# Design review: a minibinder against a DUF3828 domain-containing protein

A loop tyrosine stood out at this site on the target, a DUF3828 domain-containing protein, because the second and third helices of the 63-residue starting binder both rested against it. All structures and binding effects described here were computed rather than measured.

Target sequence: MRLNAIFLAMCFTVGGLSNALAAQTATELAKAFCQTRVEDNAAGTRNLLTPSLRDAVAEAENRNDAIAKANPDDKPPFGDGIPYQTYPDLAPVCEPGTVTDTDGRTLVEVSYKFPQTPEAGWTDRIAVLSTPEGWLIDDVLYEAPADQTEALTLRMVLESAFDD

Starting binder: MKEKFTEKQGRELFEELFPGKKVDEISALEVGRAFMEKLAEESGKKVNPANVILVLYKMFSKR

Predicted complex (target, then binder):
Amino acid sequence: MRLNAIFLAMCFTVGGLSNALAAQTATELAKAFCQTRVEDNAAGTRNLLTPSLRDAVAEAENRNDAIAKANPDDKPPFGDGIPYQTYPDLAPVCEPGTVTDTDGRTLVEVSYKFPQTPEAGWTDRIAVLSTPEGWLIDDVLYEAPADQTEALTLRMVLESAFDD
Amino acid sequence: MKEKFTEKQGRELFEELFPGKKVDEISALEVGRAFMEKLAEESGKKVNPANVILVLYKMFSKR
């Protein structure tokens, strides 16, 4: 059954995963995430999320669309989309970095870089889980300002977008 | 006590921090870092930082 060289094609076809290959490590997942960010591919990013985070995003998108339809003169809470990264700037380079385990969560750095303006980059972190279907993203931790001890997260933003 | 940070407040803060500049003349990264730094200095009144991310995205939206 495990014919690595011969079975690679069969594993890919039997896997049935929306990605050609399920991420086998936290770093492979971060690389796939980075690819979706440099391509501005929100649908691709959504496919890398845990079911729990994907459902939270879908609910936020649905509610955002309803508000936009009801109030066409106003920008909805999520303007041009879900904030999968701290800044909406489109970076031409995104690279995985340090993997850490903190408070029972695996975090992977994802660094956005502008080769023509090296001082303009930033680093986010993704919280990732190992699942039977491979590694998946369970949260995004935004860049923290200096002197701030806790990172703001995508889940916090999704929860706060519709507060009155 | 959390206060809601609004797009109007974001545009007012933008004019304070970057007088005479337009949003398309500056990166969201520069504005966002300046907003977070400024709002962190106001320790007696806290703004929900989730609202800052949302306002930043609204200000740089291409709608």

Each trial altered the running best, which at first was the starting binder.

## Trial 1: leucine 29 to lysine

Leu29, in the binder's second helix, lay against that tyrosine, Tyr87, and against target Gly121 and Trp122. The predicted verdict on lysine was improved binding, and the change was carried forward. Lys29 kept Tyr87, traded Trp122 for Ala120 and hydrogen-bonded to the backbone of Glu119 and Gly121, while binder Arg33 lost its bond to Gly121. Lysine probably suited the spot because its hydrocarbon stem could pack while its amine reached backbone oxygens.

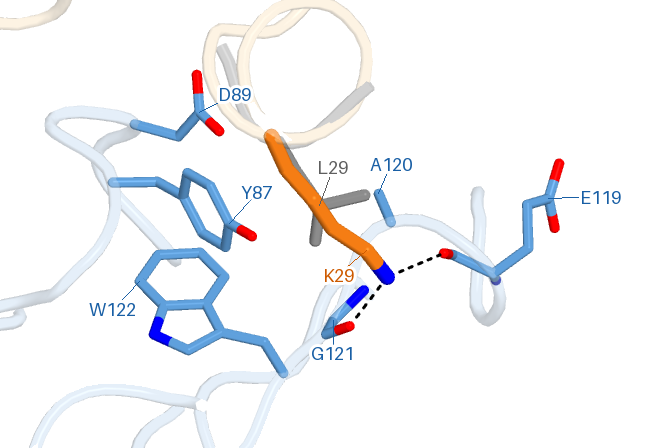
Leucine 29 to lysine, with the old side chain gray, the new one orange and target residues, including Tyr87, Glu119 and Gly121, blue. Throughout, dashed lines are the polar contacts of just the one model drawn; some don't hold up in repeat predictions, and the text doesn't count them.

## Trial 2: tyrosine 57 to tryptophan

In the binder's third helix, Tyr57 nestled against target Pro83, Tyr87 and Pro88 and hydrogen-bonded to the Gln85 backbone. The tryptophan form was predicted to grip the target about as tightly, so tyrosine stayed. Trp57 preserved those contacts and added Ile82 and a bond to the Thr86 backbone, though binder Lys62 lost its backbone bond to target Asp80. Either aromatic ring apparently served.

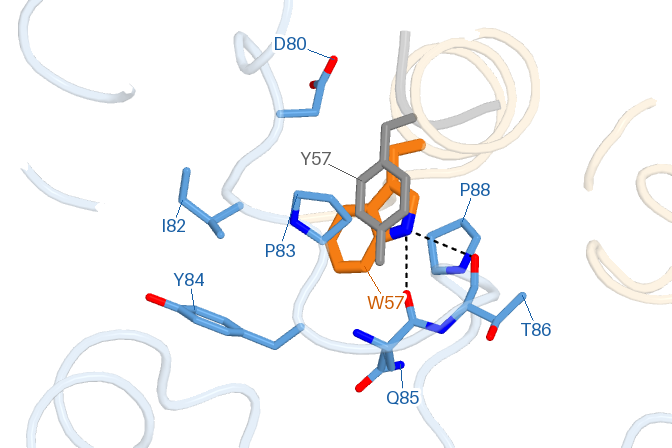
Tyrosine 57 to tryptophan, beside target Ile82, Pro83, Gln85, Thr86 and Pro88.

## Trial 3: tyrosine 57 to threonine

The same ring, lying on target Pro83, Tyr87 and Pro88, next gave way to a short, branched side chain. This binder was expected to bind far less avidly than the running best and was dropped. Thr57 touched only target Phe78, having lost all of the tyrosine's partners. Together with the tryptophan result, this suggested that the loop needed a broad aromatic face, a common partner for proline rings.

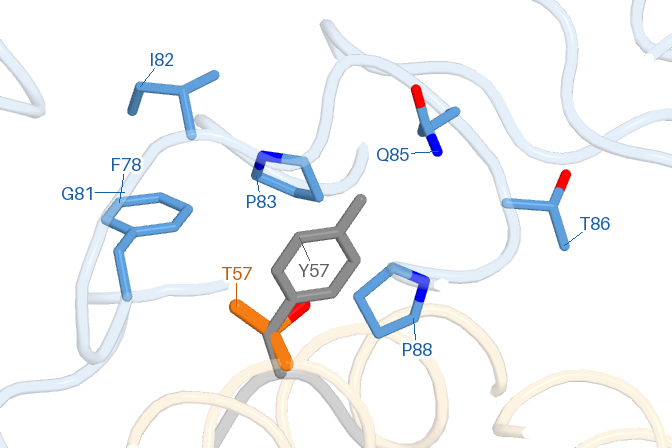
Tyrosine 57 to threonine, with target Phe78, Pro83, Gln85 and Pro88.

## Trial 4: serine 27 to phenylalanine

Ser27, in the loop before the binder's second helix, only grazed target Asp89. The computed verdict on phenylalanine was essentially unchanged binding, and serine remained. Phe27 settled against target Asp89, Phe114, Thr117 and Ala120. Elsewhere, binder Lys4 gained a salt bridge to target Asp164, and binder Pro49 left target Leu152. The contacts did not explain why the added packing brought no benefit.

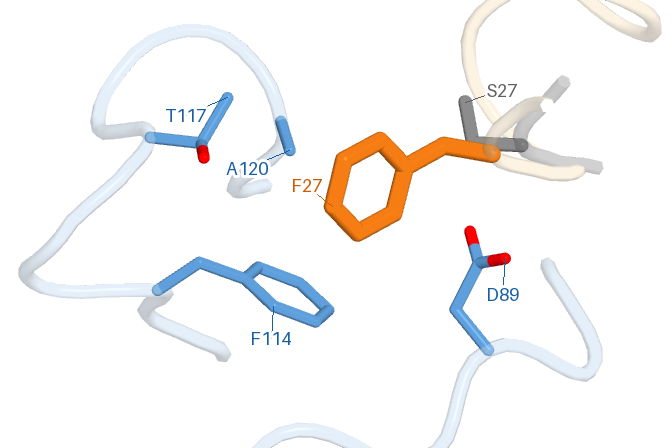
Serine 27 to phenylalanine, near target Asp89, Phe114, Thr117 and Ala120.

## Trial 5: lysine 29 to serine

Binder Lys29 ran along target Tyr87, Ala120 and Gly121, bonding to the Glu119 and Gly121 backbone. As modelled, the serine form held on about as tightly, and lysine was retained. Ser29 still touched Tyr87 and bonded to the Ala120 backbone, while binder Arg33 took over the bonds to Glu119 and Gly121. Hydrogen bonding to this stretch therefore seemed more important than length or charge at position 29.

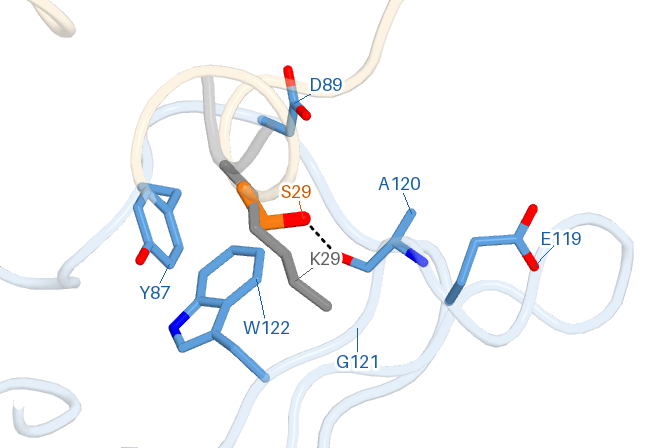
Lysine 29 to serine, with target Tyr87, Glu119, Ala120 and Gly121.

## Trial 6: arginine 63 to isoleucine

The binder's last residue, Arg63, brushed target Pro72, Asp74, Lys75, Pro76 and Asp80. With isoleucine, the binder was expected to bind about as avidly as the running best, which stood. Ile63 leaned on Asp80 alone. Chain ends are often mobile, which may be why removing the charge mattered so little.

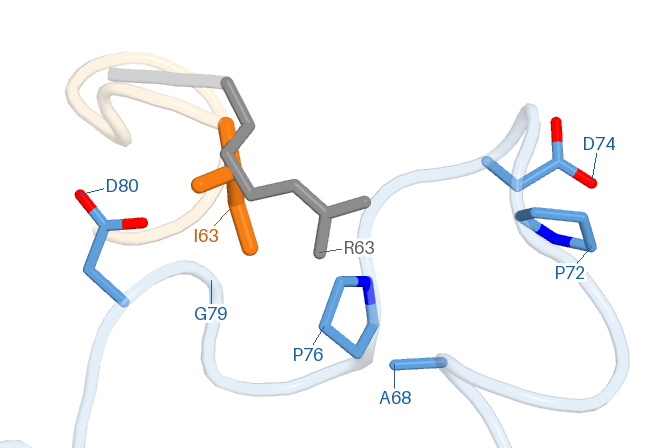
Arginine 63 to isoleucine, near target Pro72, Asp74, Pro76 and Asp80.

## Trial 7: phenylalanine 60 to tyrosine

Phe60, at the end of the binder's third helix, rested on target Pro88. The prediction for tyrosine was much the same binding, and the change was not kept. Tyr60 sat on the same proline, and its hydroxyl found no hydrogen-bond partner on the target, so the shared ring presumably did the work.

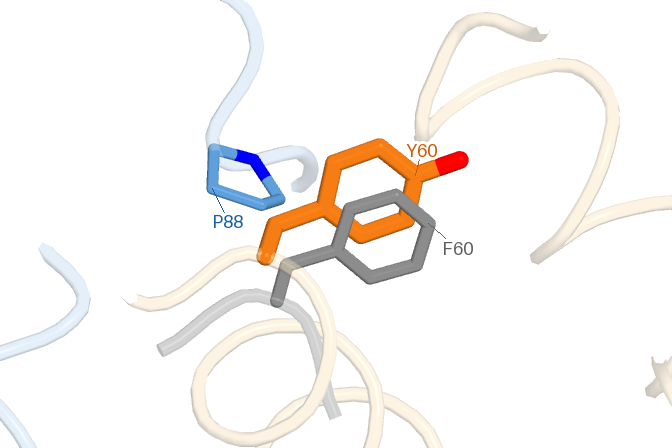
Phenylalanine 60 to tyrosine, beside target Pro88.

## Trial 8: serine 61 to tryptophan

Just past the third helix, binder Ser61 touched target Lys75 and hydrogen-bonded to Asp80. The tryptophan form was predicted to grip less tightly and was set aside. Trp61 contacted Lys75, Gly79 and Asp80 and still bonded to Asp80, while binder Pro49 lost target Leu152. With the hydrogen bond intact, bulk was the likelier problem, perhaps through a shift in how the helix sat.

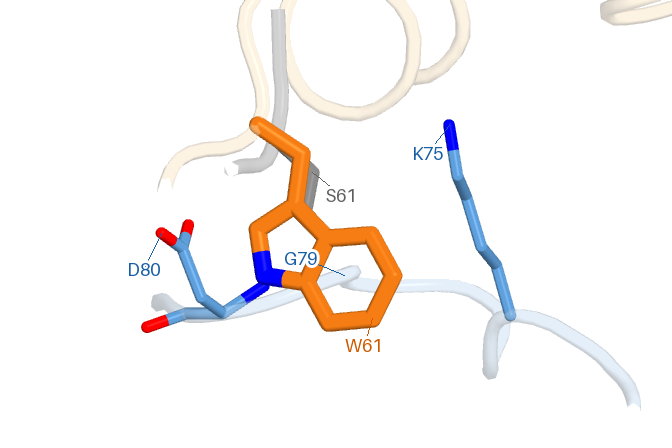
Serine 61 to tryptophan, with target Lys75, Gly79 and Asp80.

## Trial 9: serine 61 to leucine

Leucine then replaced the same serine beside target Lys75 and Asp80. This binder was expected to bind less avidly than the running best, so serine stayed. Leu61 touched both residues without a hydrogen bond, and binder Lys62 lost its backbone bond to Asp80. A large, greasy side chain probably fitted poorly against this charged loop.

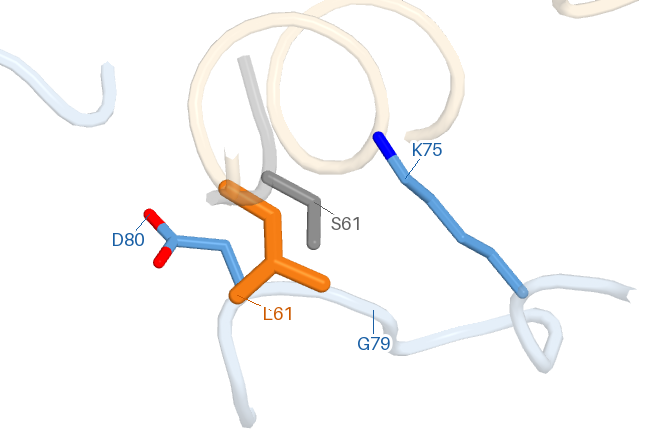
Serine 61 to leucine, with target Lys75, Gly79 and Asp80.

## Trial 10: proline 49 to lysine

Pro49, at the start of the binder's third helix, lay against target Leu152. The computed verdict on lysine was improved binding, and this design became the running best. Lys49 kept Leu152 and hydrogen-bonded to the target's Glu143 backbone. Binder Leu56 and Lys58 gained packing against target Pro88 and Lys75, respectively, while binder Ala50 lost target Val157. The new bond plausibly helped, although a resettling of the helix may also have contributed.

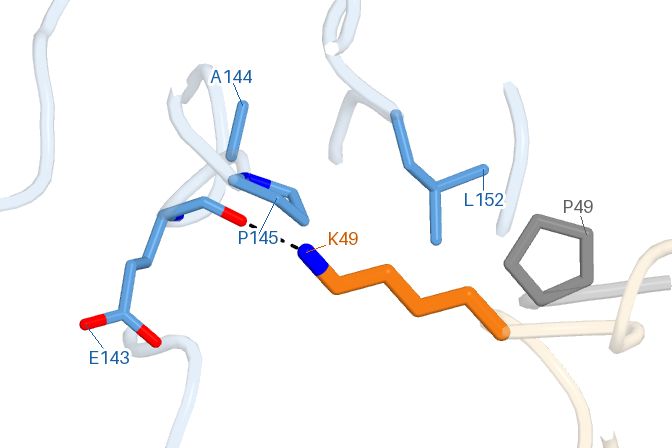
Proline 49 to lysine, near target Glu143, Ala144, Pro145 and Leu152.

## Trial 11: arginine 63 to asparagine

Binder Arg63 now made only glancing contact with target Asp80. The asparagine form had about the same predicted grip and was not adopted. Asn63 formed a backbone hydrogen bond to Asp80, but such a bond at a chain end may gain little over bonding to water.

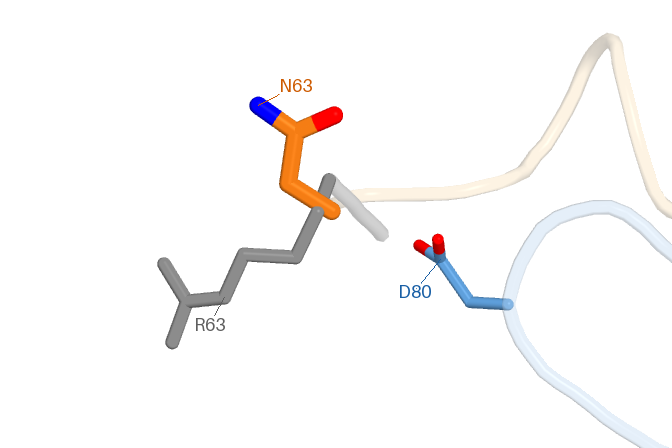
Arginine 63 to asparagine, beside target Asp80.

## Trial 12: arginine 11 to leucine

Arg11, in the binder's first helix, held its positive charge close to that of target Lys75. The leucine variant was expected to bind about as avidly as the running best, and arginine remained. Leu11 had no lasting contact with the target, while binder Glu7 came to rest against Lys75. Any repulsion had apparently been mild.

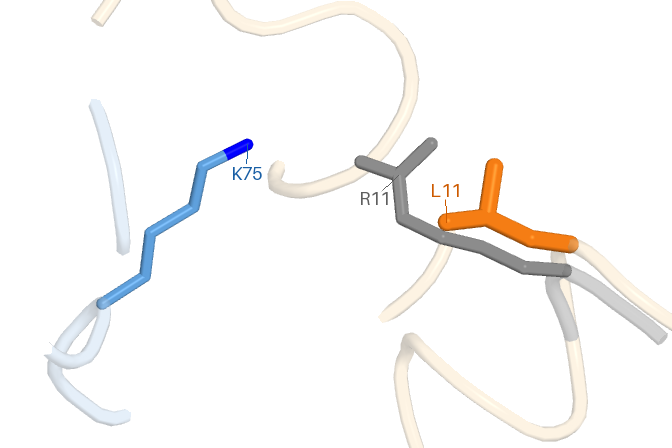
Arginine 11 to leucine, with target Lys75.

## Trial 13: alanine 50 to phenylalanine

Ala50, in the binder's third helix, sat against target Leu152. The modelled verdict on phenylalanine was reduced binding, and the change was discarded. Phe50 reached target Val157 but gave up Leu152. Although this patch was hydrophobic, the ring may have been too large for the space that the methyl group had occupied.

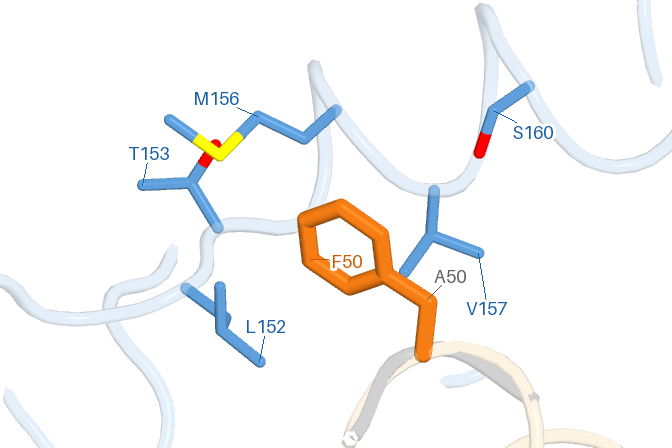
Alanine 50 to phenylalanine, near target Leu152, Met156 and Val157.

## Trial 14: lysine 29 to phenylalanine

Binder Lys29 still combined packing on target Tyr87, Ala120 and Gly121 with bonds to the Glu119 and Gly121 backbone. The phenylalanine form was computed to grip less tightly, so lysine stayed. Phe29 lay against Tyr87, Ala120 and Trp122 and made a backbone bond to target Asp89, but the lysine's hydrogen bonds were gone. Like leucine, and unlike lysine or serine, its side chain could not donate one, which likely explained the pattern.

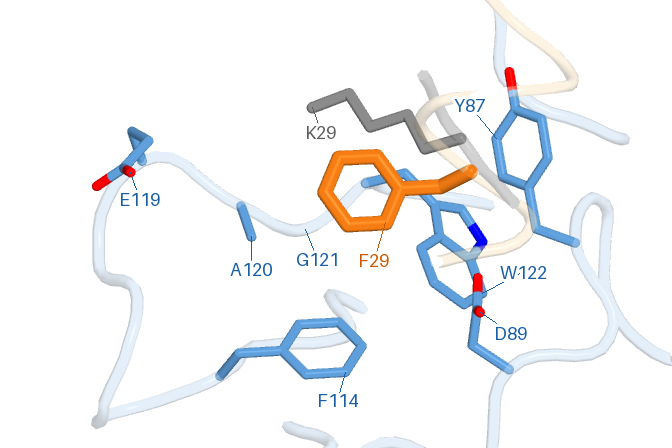
Lysine 29 to phenylalanine, with target Tyr87, Asp89, Ala120 and Trp122.

## Trial 15: serine 61 to glycine

In the running best, Ser61 both touched and hydrogen-bonded to target Asp80. The binder with glycine was expected to bind about as avidly, and serine was kept. Gly61 scarcely reached Asp80. Alongside the tryptophan and leucine results, this implied that small size mattered more here than the hydrogen bond.

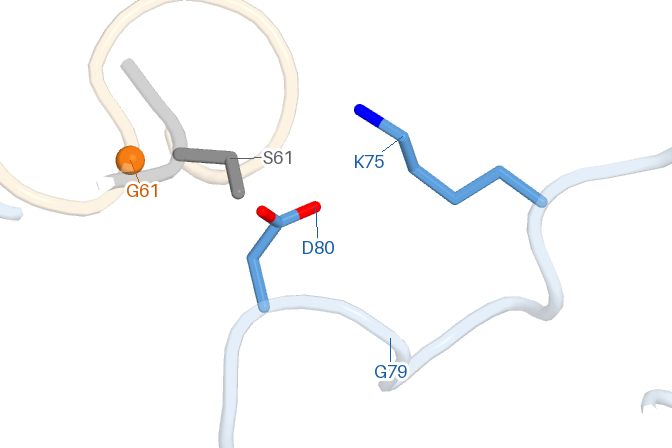
Serine 61 to glycine, near target Lys75, Gly79 and Asp80.

## Trial 16: lysine 62 to asparagine

Lys62, in the binder's tail, by now only skimmed target Asp80. The predicted verdict on asparagine was no real change in binding, and the running best stood. Asn62 lay against target Lys75 instead, apparently exchanging one minor contact for another.

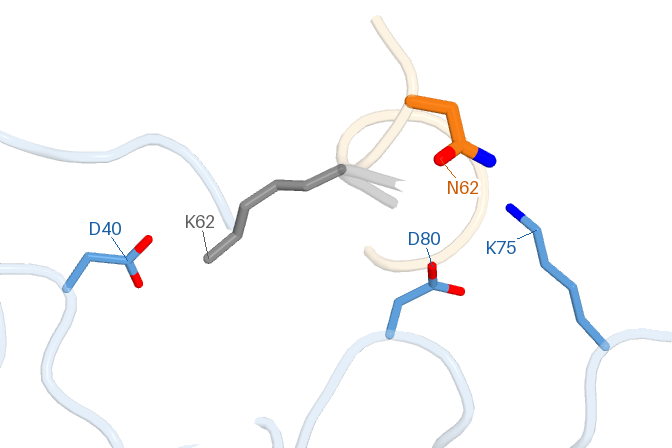
Lysine 62 to asparagine, with target Asp40, Lys75 and Asp80.

## Trial 17: phenylalanine 60 to tyrosine, with Lys49 present

This change recurred on the newer running best, where Phe60 still covered target Pro88. The tyrosine form was again predicted to grip about as tightly and was not retained. Tyr60 kept Pro88, and binder Ala28 picked up target Tyr87. The rings seemed interchangeable in both backgrounds.

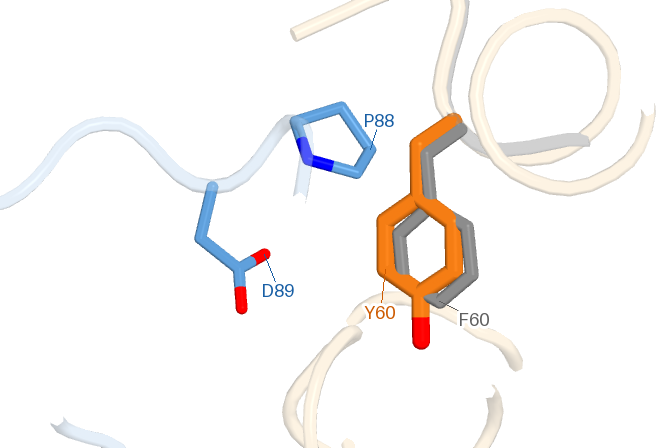
Phenylalanine 60 to tyrosine, beside target Pro88 and Asp89.

## Trial 18: arginine 11 to glutamine

Binder Arg11, still near the like charge of target Lys75, was replaced by a neutral, polar residue. This variant was expected to bind about as avidly as the running best, so arginine stayed. Like leucine, Gln11 found no stable partner on the target, suggesting that this position contributed little.

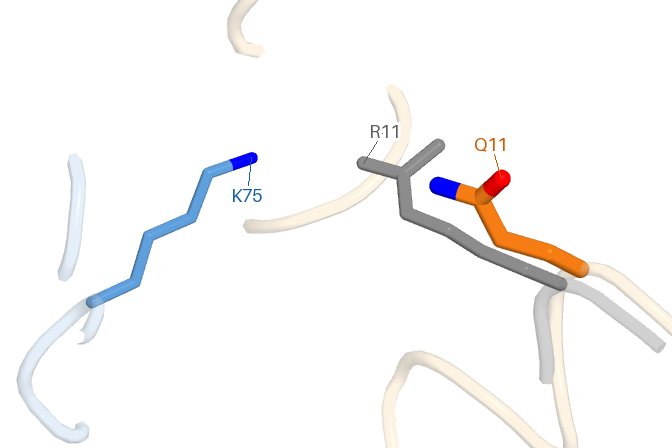
Arginine 11 to glutamine, with target Lys75.

## The final design and what the target favored

The best design overall came from trial 10 and combined leucine 29 to lysine with proline 49 to lysine. Its predicted binding was far better than that of the starting binder, and its interface was modelled with confidence.

Final binder: MKEKFTEKQGRELFEELFPGKKVDEISAKEVGRAFMEKLAEESGKKVNKANVILVLYKMFSKR

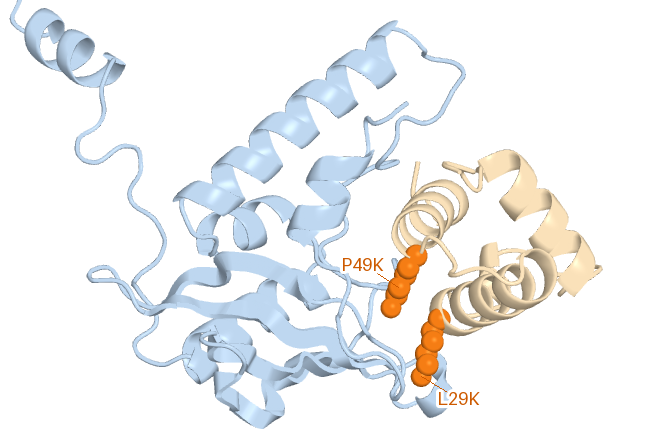
The whole final complex, with the target pale blue, the binder pale orange and the changed side chains, Lys29 and Lys49, as orange spheres.

The predictions favored a large aromatic at binder position 57, either tyrosine or tryptophan, against target Pro83, Tyr87 and Pro88, with phenylalanine or tyrosine equally acceptable at 60. Binder Ile53, Leu54 and Leu56 extended this hydrophobic face, and Arg33 paired with target Glu143, though none of these was varied.

Around that core, the predictions favored side chains able to hydrogen-bond to the target's backbone: lysine or serine at 29 for the stretch from Glu119 to Gly121, and lysine at 49 for Glu143. They also favored small residues at 50 (alanine) and 61 (serine or glycine). They argued against losing the ring at 57, placing a purely hydrophobic residue at 29, or adding bulk at 50 or 61. The changes tried at 11, 27, 62 and 63 left predicted binding about the same, even where they added contacts.